This candidate series concerns the HTH luxR-type domain-containing protein from Phycisphaerae bacterium.

Target sequence: MDQSMPMFTDREWDGLAGSIPLSARQFDISRCLFRGLGDKQIAQELGISMSTVRTHMSRLFDKAGTQDRVGYILFLTNHFLDECRKQGCPHRQ

Starting nanobody, numbered sequentially along the chain: EVQLVESGGGLVQAGGSLRLSCVASGITVSLNTLAWYRQPPGNERDWVATISPRRIGGADSVKGRFTVSRDNAKNTLYLQMNSLEPEDTATYYCWDYNSKIWGQGTLVTVSS

Co-folded model of the target and the binder:
Amino acid sequence: MDQSMPMFTDREWDGLAGSIPLSARQFDISRCLFRGLGDKQIAQELGISMSTVRTHMSRLFDKAGTQDRVGYILFLTNHFLDECRKQGCPHRQ
Amino acid sequence: EVQLVESGGGLVQAGGSLRLSCVASGITVSLNTLAWYRQPPGNERDWVATISPRRIGGADSVKGRFTVSRDNAKNTLYLQMNSLEPEDTATYYCWDYNSKIWGQGTLVTVSS
Repeated sequence: MDQSMPMFTDREWDGLAGSIPLSARQFDISRCLFRGLGDKQIAQELGISMSTVRTHMSRLFDKAGTQDRVGYILFLTNHFLDECRKQGCPHRQ
Repeated sequence: EVQLVESGGGLVQAGGSLRLSCVASGITVSLNTLAWYRQPPGNERDWVATISPRRIGGADSVKGRFTVSRDNAKNTLYLQMNSLEPEDTATYYCWDYNSKIWGQGTLVTVSS
């Protein structure tokens, strides 16, 4: 149960969408990445080709200034943790 | 306190060039991830380009025409814009991902 829980709740994702200038599609990709989905699974989830997924991911990493999906996950997690520290920890969900 | 101040905008003919500057204080440009965004009239802010210690990237719409760079001694971020087109008309903003601070923006108008 707990090991399958998403890293961020829907409310936490909504908060991130309001504070980081990422597009709705970029947040969709980010949600998939945080679920541990691979490129094929993301393509199926979003109804797009694998090559389109890879293009979106490359653009996302370019936008975030990160080298790969691990770097991007850390980027977004650090952003969330920074907001949490300013507003109080632990999580508010 | 983090502050970002853009300059260099103006009116330019299609095909022309401009260089925008973003002077930073309260952060070290070479250690942070910074980006240029633009807001066309009546539209949302769109990502233009990002520079970090590890990666430089730009939006497909400006790829090959715009180059982001920095001058560490002046603590300044630049956007070199070449082969400007009327659709590049927008207010250009500097953004620091860590502090989540926007600059005030600088207007670029590209006439045909």

Every structure and every verdict below is a prediction model's reading of the interface, not a laboratory measurement.

## Candidate 1: Ser99Asn

The first mutation is in CDR3, where the template's Ser99 makes no steady contact with the target. Asparagine is also polar and uncharged, but larger.

Ser99Asn on the target: a probable wash, as predicted, so the template stays as it was. Asn99 finds no steady contact either. Around it, Arg55 of the binder gives up packing on the target's Phe61 and Asp62 and picks up Gln67, while Arg54 lets go of Gln67. Swapping one neutral polar residue for another away from the target probably changes little.

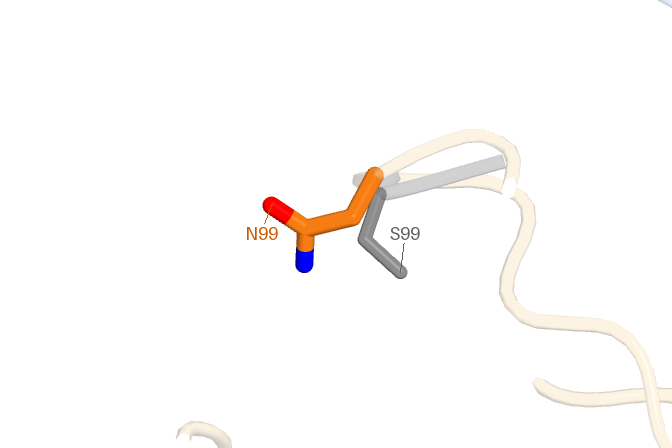
Close-up of Ser99Asn, old side chain gray and new one orange; the target would be blue, but none of its residues is close enough to be drawn. The close-ups each come from a single predicted structure, whose polar contacts are dashed; the discussion ignores those that don't recur across predictions.

## Candidate 2: Gly57Lys

Gly57 sits in CDR2 and only grazes the target's Asp62. The mutation puts a long, positively charged side chain there.

Per the model, Gly57Lys probably leaves recognition of the target about as it was, and the template is kept. Lys57 now packs against Asp62, a plausible partner given their opposite charges. Elsewhere, though, the binder's Ser52 loses its hydrogen bond to the backbone of Gly65 and its packing there, and contact with Gln67 passes from Arg54 to Arg55. The new contact may simply be offset by those losses.

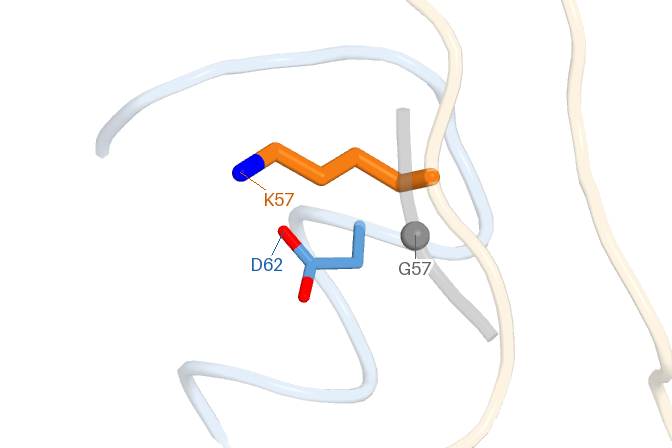
Close-up of Gly57Lys with the target's Asp62.

## Candidate 3: Thr33Phe

Thr33, in CDR1, lies at the edge of the interface, lightly touching the target's Ala64 and Gly65. Phenylalanine replaces a small polar side chain with a large aromatic one.

Were the binder to take on Thr33Phe, the predicted result would be a loss of binding, plain but not extreme. The template is unchanged. The model does not place Phe33 with confidence, so there are no new contacts to interpret. The added bulk may be hard to fit beside Ala64 and Gly65.

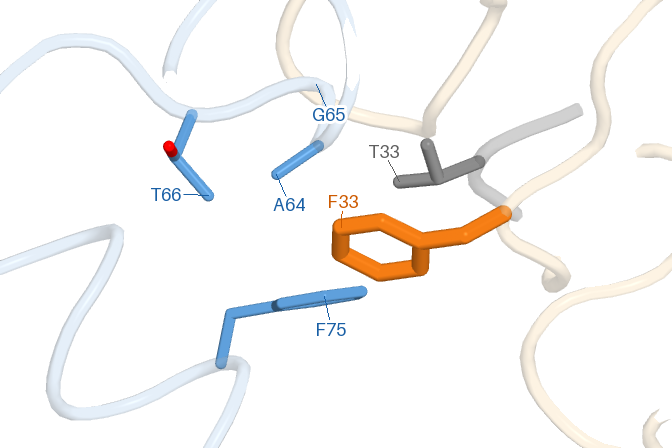
Close-up of Thr33Phe with the target's Ala64, Gly65, Thr66 and Phe75.

## Candidate 4: Thr33Ser

The same CDR1 position, with its light touch on Ala64 and Gly65, now receives serine. This keeps the hydroxyl and removes only a methyl group.

Introducing Thr33Ser is predicted to lower binding to the target, and by a large margin, so the template stays. Ser33 has no reliable placement. The contacts do not explain why so small a change should cost more than phenylalanine did; all they show is that threonine is the best of the three residues modelled here.

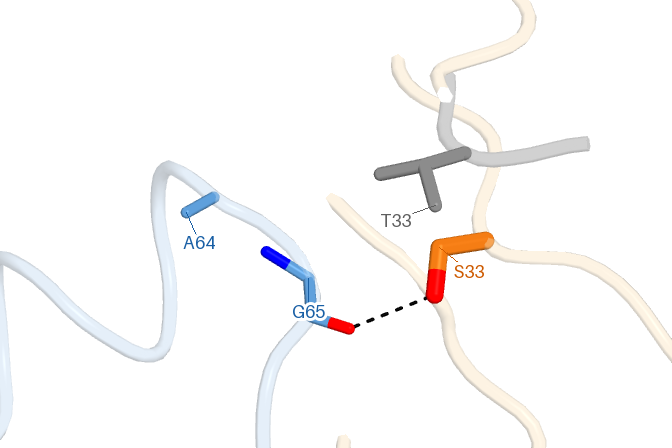
Close-up of Thr33Ser with the target's Ala64 and Gly65.

## Candidate 5: Ser52Val

Ser52 belongs to CDR2. Its side chain hydrogen-bonds to the backbone of the target's Gly65 and packs on that same residue. Valine is bulkier and has no polar group in its side chain.

Predicted affinity for the target after Ser52Val: greatly reduced. The template does not change. Val52 cannot be positioned confidently, but one loss is certain from its chemistry: a hydrocarbon side chain cannot make the hydrogen bond that serine made to Gly65.

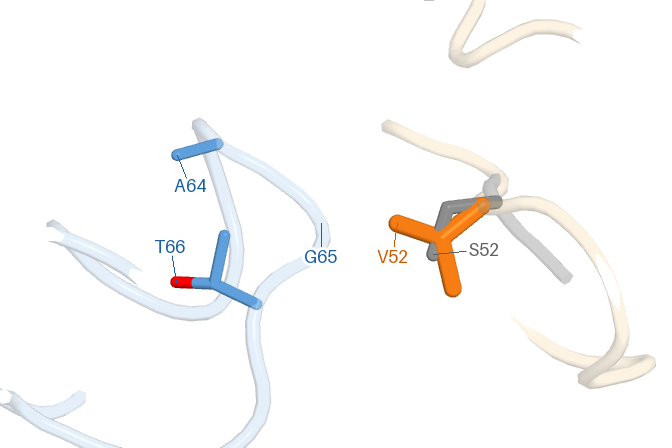
Close-up of Ser52Val, laid onto the earlier design's pose, with the target's Ala64, Gly65 and Thr66.

## Candidate 6: Thr50Asp

Thr50, also in CDR2, uses its side chain to hydrogen-bond to the backbone of the target's Lys63, and it packs on that lysine. Aspartate is similar in size but carries a negative charge.

Thr50Asp on the target: a probable and severe impairment, according to the prediction, and the template is retained. No trustworthy pose emerges for Asp50. A nearby lysine might seem to invite an acid, yet the neutral hydroxyl appears to suit this spot better than a charge does.

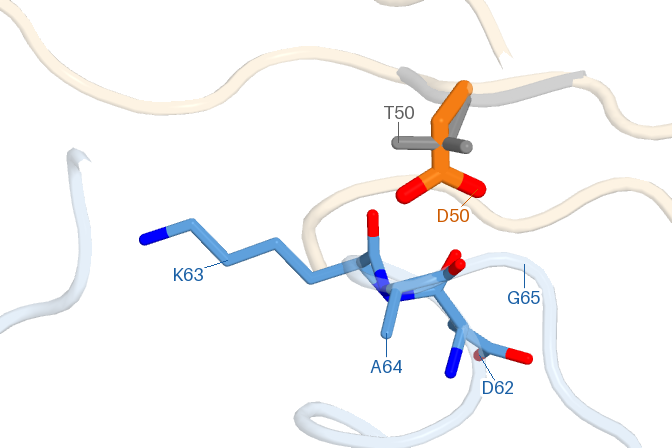
Close-up of Thr50Asp, laid onto the earlier design's pose, with the target's Asp62, Lys63, Ala64 and Gly65.

## Candidate 7: Arg54Glu

In CDR2, Arg54 packs on the target's Gln67 and also hydrogen-bonds to it through its own backbone. Glutamate reverses the side chain's charge.

Per the model, Arg54Glu probably enhances recognition of the target, and it is carried forward: the template now has Glu54. The new residue still packs on Gln67, but the backbone hydrogen bond is no longer seen. The listed contacts therefore do not account for the gain. They suggest only that a positive charge is not needed at this position.

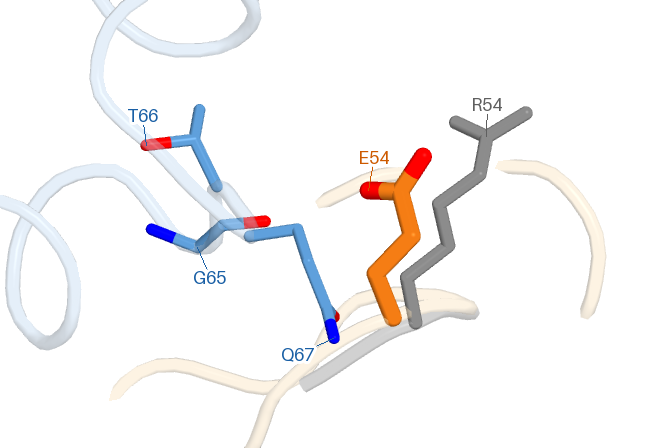
Close-up of Arg54Glu with the target's Gly65, Thr66 and Gln67.

## Candidate 8: Ile56Thr

Ile56, another CDR2 residue, just brushes the target's Asp62. Threonine is smaller and more polar.

Were the binder to take on Ile56Thr, the expected result would be essentially no change in binding, and the template keeps its isoleucine. Thr56 has no steady contact with the target. Neighboring Arg55 adjusts, packing on Thr66 and Gln67 while losing its packing on Phe61 and its hydrogen bond to the backbone of Gln67. With so little contact at position 56 to begin with, a neutral outcome is unsurprising.

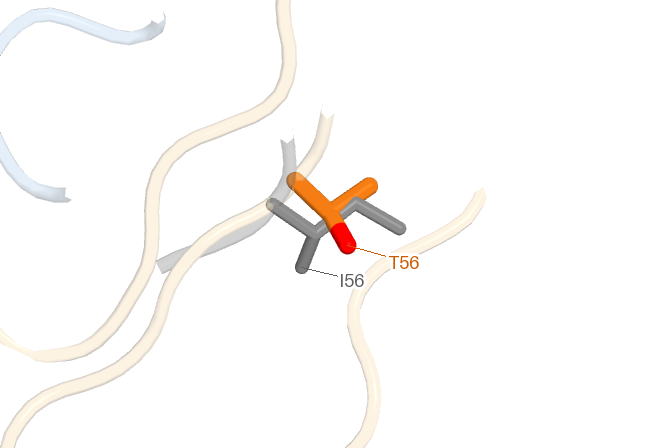
Close-up of Ile56Thr; no target residue is close enough to be drawn.

## Candidate 9: Thr50Phe

This returns to the CDR2 threonine that hydrogen-bonds to the backbone of Lys63 and packs on it. Phenylalanine is much larger and nonpolar.

Introducing Thr50Phe is predicted to lower binding to the target sharply, leaving the template in place. Phe50 gets no confident position. Its side chain cannot form threonine's hydrogen bond, and its size may add to the problem. Together with the aspartate result, this suggests that the position favors a small, neutral, polar residue.

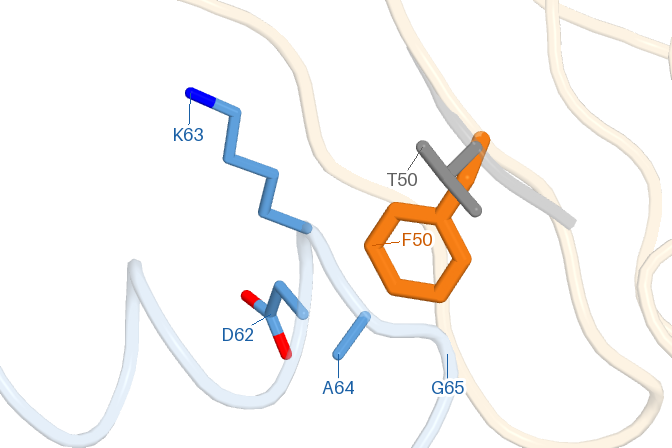
Close-up of Thr50Phe with the target's Asp62, Lys63, Ala64 and Gly65.

## Candidate 10: Arg55Ala

Arg55 is the most heavily engaged CDR2 residue in the template. It forms a salt bridge with the target's Asp62, hydrogen-bonds to the backbone of Ser58, Thr66 and Gln67, and packs on Phe61, Asp62 and Gly65. Alanine cuts the side chain down to a methyl group.

Predicted affinity for the target after Arg55Ala: about unchanged, with the template kept. Ala55 still packs on Gly65 and Thr66, and the binder's Tyr97 gains packing on Pro21. The salt bridge and side-chain hydrogen bonds are gone, so arginine's many contacts seem to be worth less than their number implies.

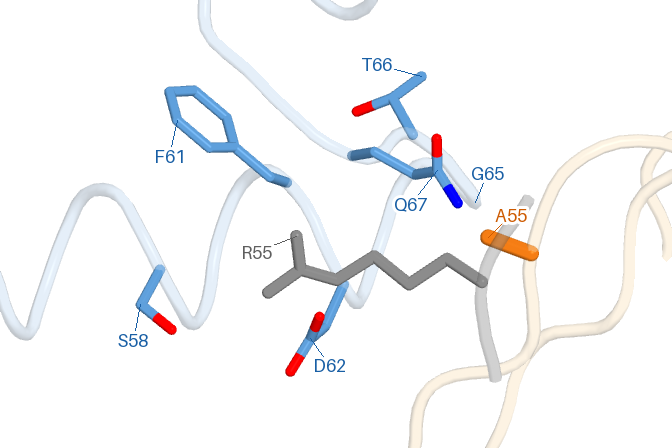
Close-up of Arg55Ala with the target's Ser58, Phe61, Asp62, Gly65, Thr66 and Gln67.

## Candidate 11: Ser99Arg

In the current template, CDR3 residue Ser99 comes only marginally near the target's Lys86. The mutation installs a long, positively charged side chain.

Ser99Arg on the target: another probable wash in the model's view, and the template is not altered. Arg99 makes no steady contact with the target. Since arginine and Lys86 are both positively charged, there is no attraction between them to exploit. As with asparagine, the substitution seems to be tolerated because this position does little at the interface.

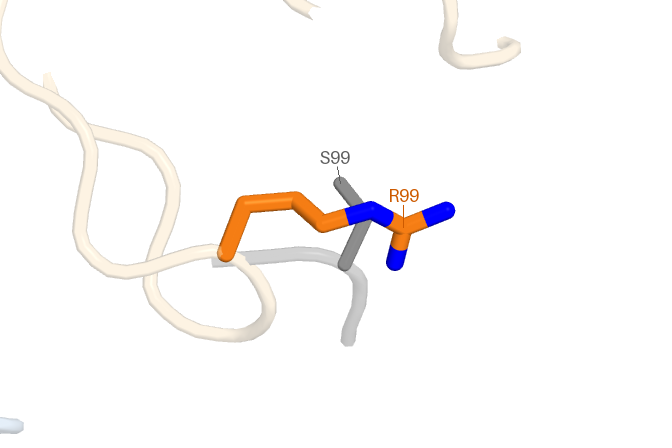
Close-up of Ser99Arg; no target residue is close enough to be drawn.

## Candidate 12: Lys100Trp

Lys100, in CDR3, packs on the target's His79 and Glu83 and forms a salt bridge with Asp82, although the like-charged Lys86 is also close. Tryptophan exchanges the charge for a broad aromatic surface.

Per the model, Lys100Trp probably impairs recognition of the target, a plain loss, and the template holds. Trp100 packs on His79 and hydrogen-bonds to it, but no longer engages Asp82 or Glu83. Beside these acidic residues, losing the positive charge probably costs more than the aromatic contact returns.

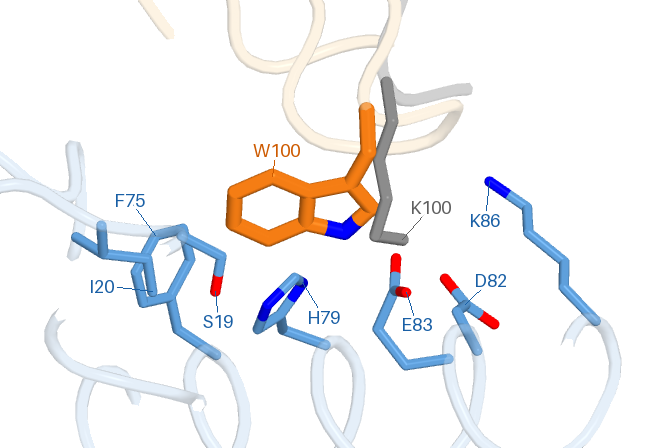
Close-up of Lys100Trp with the target's Ser19, Ile20, Phe75, His79, Asp82, Glu83 and Lys86.

## Candidate 13: Ser52Thr

Ser52 again holds the backbone of Gly65 through its side-chain hydrogen bond and packs on that glycine. Threonine keeps the hydroxyl and adds a methyl group.

Were the binder to take on Ser52Thr, the computed result would be a severe loss of binding, and the template retains serine. Thr52 is not placed with confidence. Because threonine could in principle still hydrogen-bond, polarity alone does not seem to be enough; even a little extra bulk may be unwelcome here.

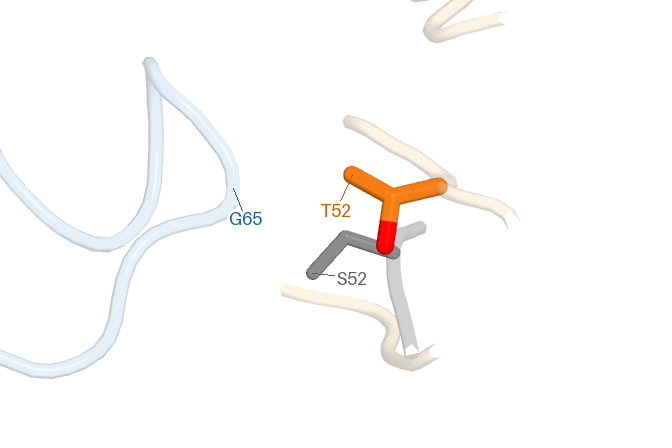
Close-up of Ser52Thr with the target's Gly65.

## Candidate 14: Ser52Ile

The same serine, with the same hydrogen bond and packing on Gly65, is now replaced by isoleucine, which is larger still and entirely nonpolar.

Introducing Ser52Ile is predicted to lower binding to the target by a wide margin, so the template stays put. Ile52 has no dependable pose. The outcome matches those of valine and threonine: all are bulkier than serine, and that shared feature is the simplest inference for their common fate.

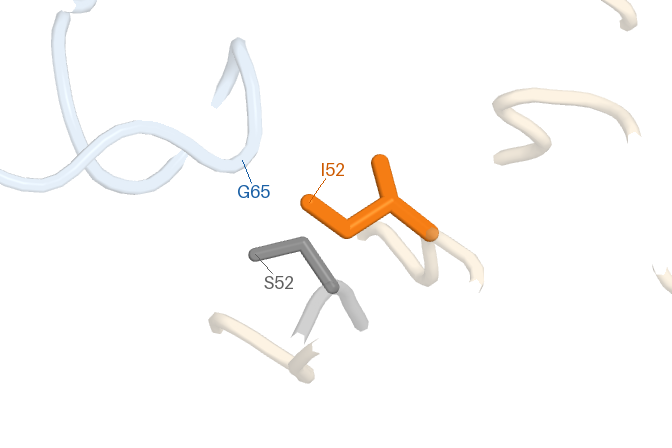
Close-up of Ser52Ile with the target's Gly65.

## Candidate 15: Gly57Leu

Gly57, which barely reaches the target's Asp62, is changed this time to leucine, a sizable hydrophobic residue.

Predicted affinity for the target after Gly57Leu: strongly reduced, with glycine kept in the template. The model gives Leu57 no confident placement. A hydrophobic side chain has little to offer a charged residue such as Asp62, which may be why leucine fares worse than lysine did, though lysine was tried before Glu54 entered the template.

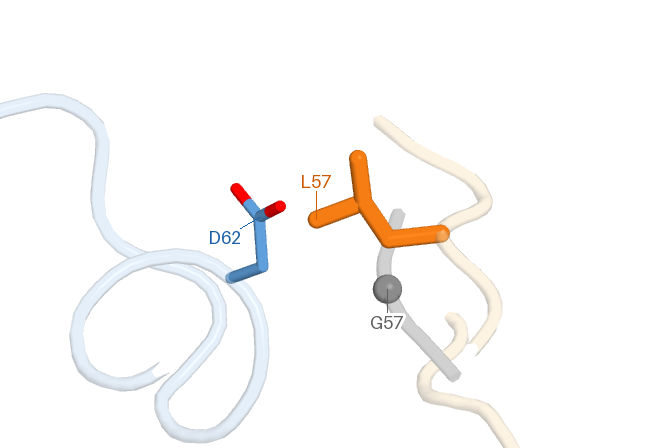
Close-up of Gly57Leu with the target's Asp62.

## Candidate 16: Gly57Glu

At the same CDR2 glycine, still only skimming Asp62, glutamate introduces a negative charge.

Gly57Glu on the target: a probable impairment, and a large one by prediction. The template is unaffected. Glu57 cannot be placed reliably, but an acid near Asp62 would be expected to meet repulsion. That fits the contrast with lysine, whose opposite charge was tolerated.

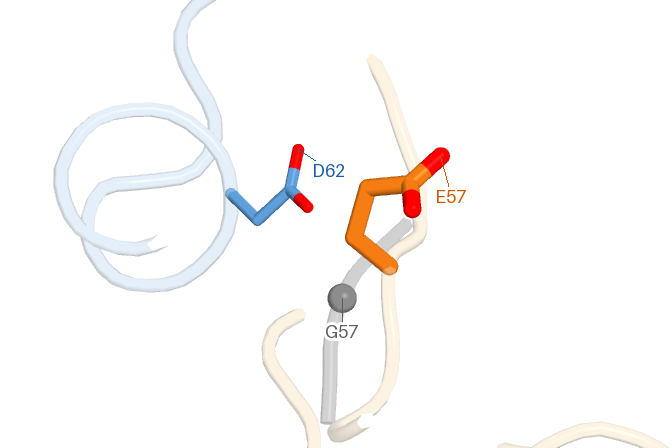
Close-up of Gly57Glu with the target's Asp62.

## Candidate 17: Arg55Lys

Arg55 still has its salt bridge to Asp62, its hydrogen bonds to the backbone of Ser58, Thr66 and Gln67, and its packing on Phe61, Asp62 and Gly65. Lysine preserves the positive charge on a different side chain.

Per the model, Arg55Lys probably enhances recognition of the target, and Lys55 joins the template. The salt bridge to Asp62 survives, as does the hydrogen bond to the backbone of Thr66, with packing on Asp62, Gly65, Thr66 and Gln67. The bonds to Ser58 and Gln67 disappear. Retained charge fits the result, but the contacts do not show why lysine should surpass arginine.

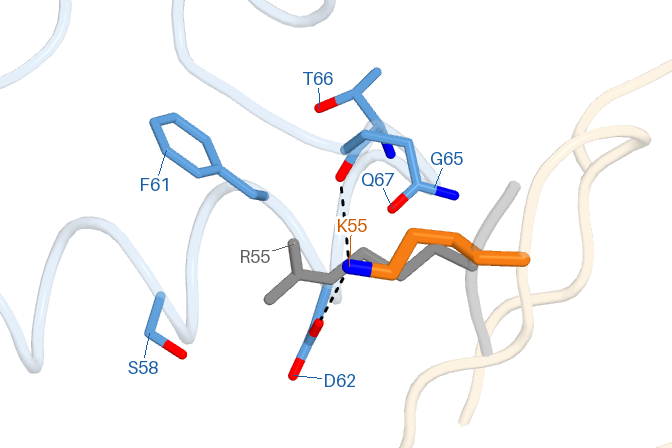
Close-up of Arg55Lys with the target's Ser58, Phe61, Asp62, Gly65, Thr66 and Gln67.

## Candidate 18: Trp95His

Trp95, in CDR3, packs on the target's Pro21. Histidine is smaller and more polar, while remaining aromatic.

Were the binder to take on Trp95His, the predicted result would be an improvement in binding, and the template now carries His95. The histidine side chain hydrogen-bonds to the backbone of Ser19. Tyr97 gains a hydrogen bond to Ser19 through its own backbone and packs on Ala64, while Lys100 moves its packing from His79 to Gly18. Polar contact with Ser19 probably outweighs the lost packing on Pro21.

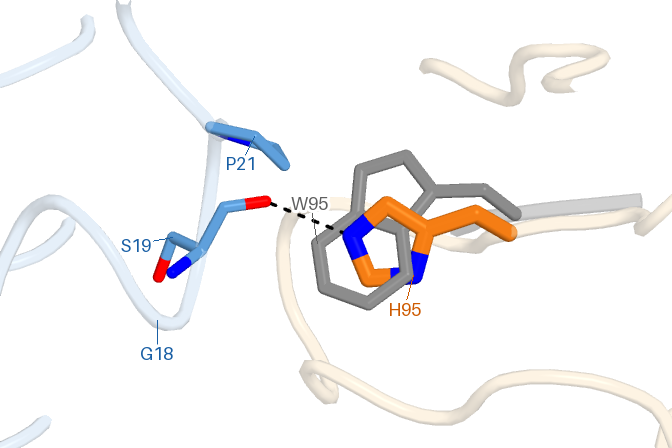
Close-up of Trp95His with the target's Gly18, Ser19 and Pro21.

## Candidate 19: Tyr97Trp

Tyr97 is central to CDR3. Its side chain hydrogen-bonds to the backbone of Lys63, its own backbone bonds to Ser19, and it packs on Ile20, Ala64 and Phe75. Tryptophan is a larger aromatic.

Introducing Tyr97Trp is predicted to lower binding to the target drastically, and the template keeps its tyrosine. Trp97 packs on Ile20, Pro21, Phe75 and His79, but loses the hydrogen bonds to Lys63 and Ser19. His95 also loses its bond to Ser19, and Lys100 shifts from Gly18 to His79. Extra aromatic surface apparently does not make up for the lost polar contacts.

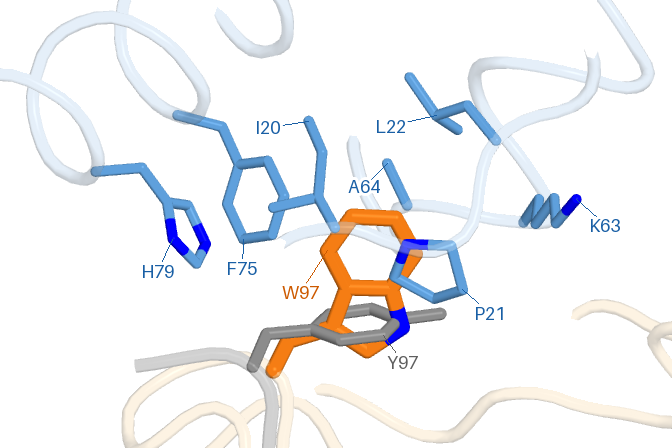
Close-up of Tyr97Trp with the target's Ile20, Pro21, Leu22, Lys63, Ala64, Phe75 and His79.

## The final design

The best design carries Arg54Glu, Arg55Lys and Trp95His. It is predicted to bind far better than the starting nanobody, with moderate confidence in the modelled interface.

Final sequence: EVQLVESGGGLVQAGGSLRLSCVASGITVSLNTLAWYRQPPGNERDWVATISPEKIGGADSVKGRFTVSRDNAKNTLYLQMNSLEPEDTATYYCHDYNSKIWGQGTLVTVSS

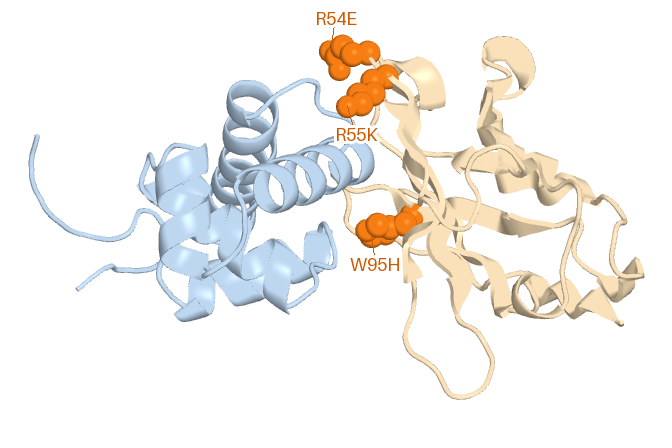
The whole final complex, target pale blue and binder pale orange, with the side chains that differ from the start shown as orange spheres.

## What this target wants from a binder

The predictions favor a binder that reads the target's exposed backbone with small polar groups and meets its acidic residues with positive charge. In CDR2, Thr50 and Ser52 serve the backbone of Lys63 and Gly65. Position 50 wants a small, neutral, polar residue, and position 52 wants serine itself, since even threonine is predicted to cost a great deal. Thr33 is also best left alone, for reasons the contacts do not reveal.

Lysine is favored at position 55, facing Asp62, although alanine's neutral result against arginine warns that a salt bridge alone guarantees little. Glutamate is favored at 54 without a clear explanation. At 57, glycine is the safe choice: lysine is tolerated, while leucine and glutamate are not.

In CDR3, the model prefers histidine at 95, near Ser19, and tyrosine at 97, where aromatic packing and hydrogen bonding work together. Lys100 should keep its positive charge near Asp82 and Glu83. Positions 56 and 99 tolerate the changes tried and offer little leverage. Tyr37, Trp47, Asp60 and Trp102 also touch the target in the final model, but were never varied, so their importance remains open.

What to avoid, then, is bulk at 52, charge or a large aromatic at 50, a negative charge beside Asp62, and aromatic surface bought at the price of hydrogen bonds or charge pairing.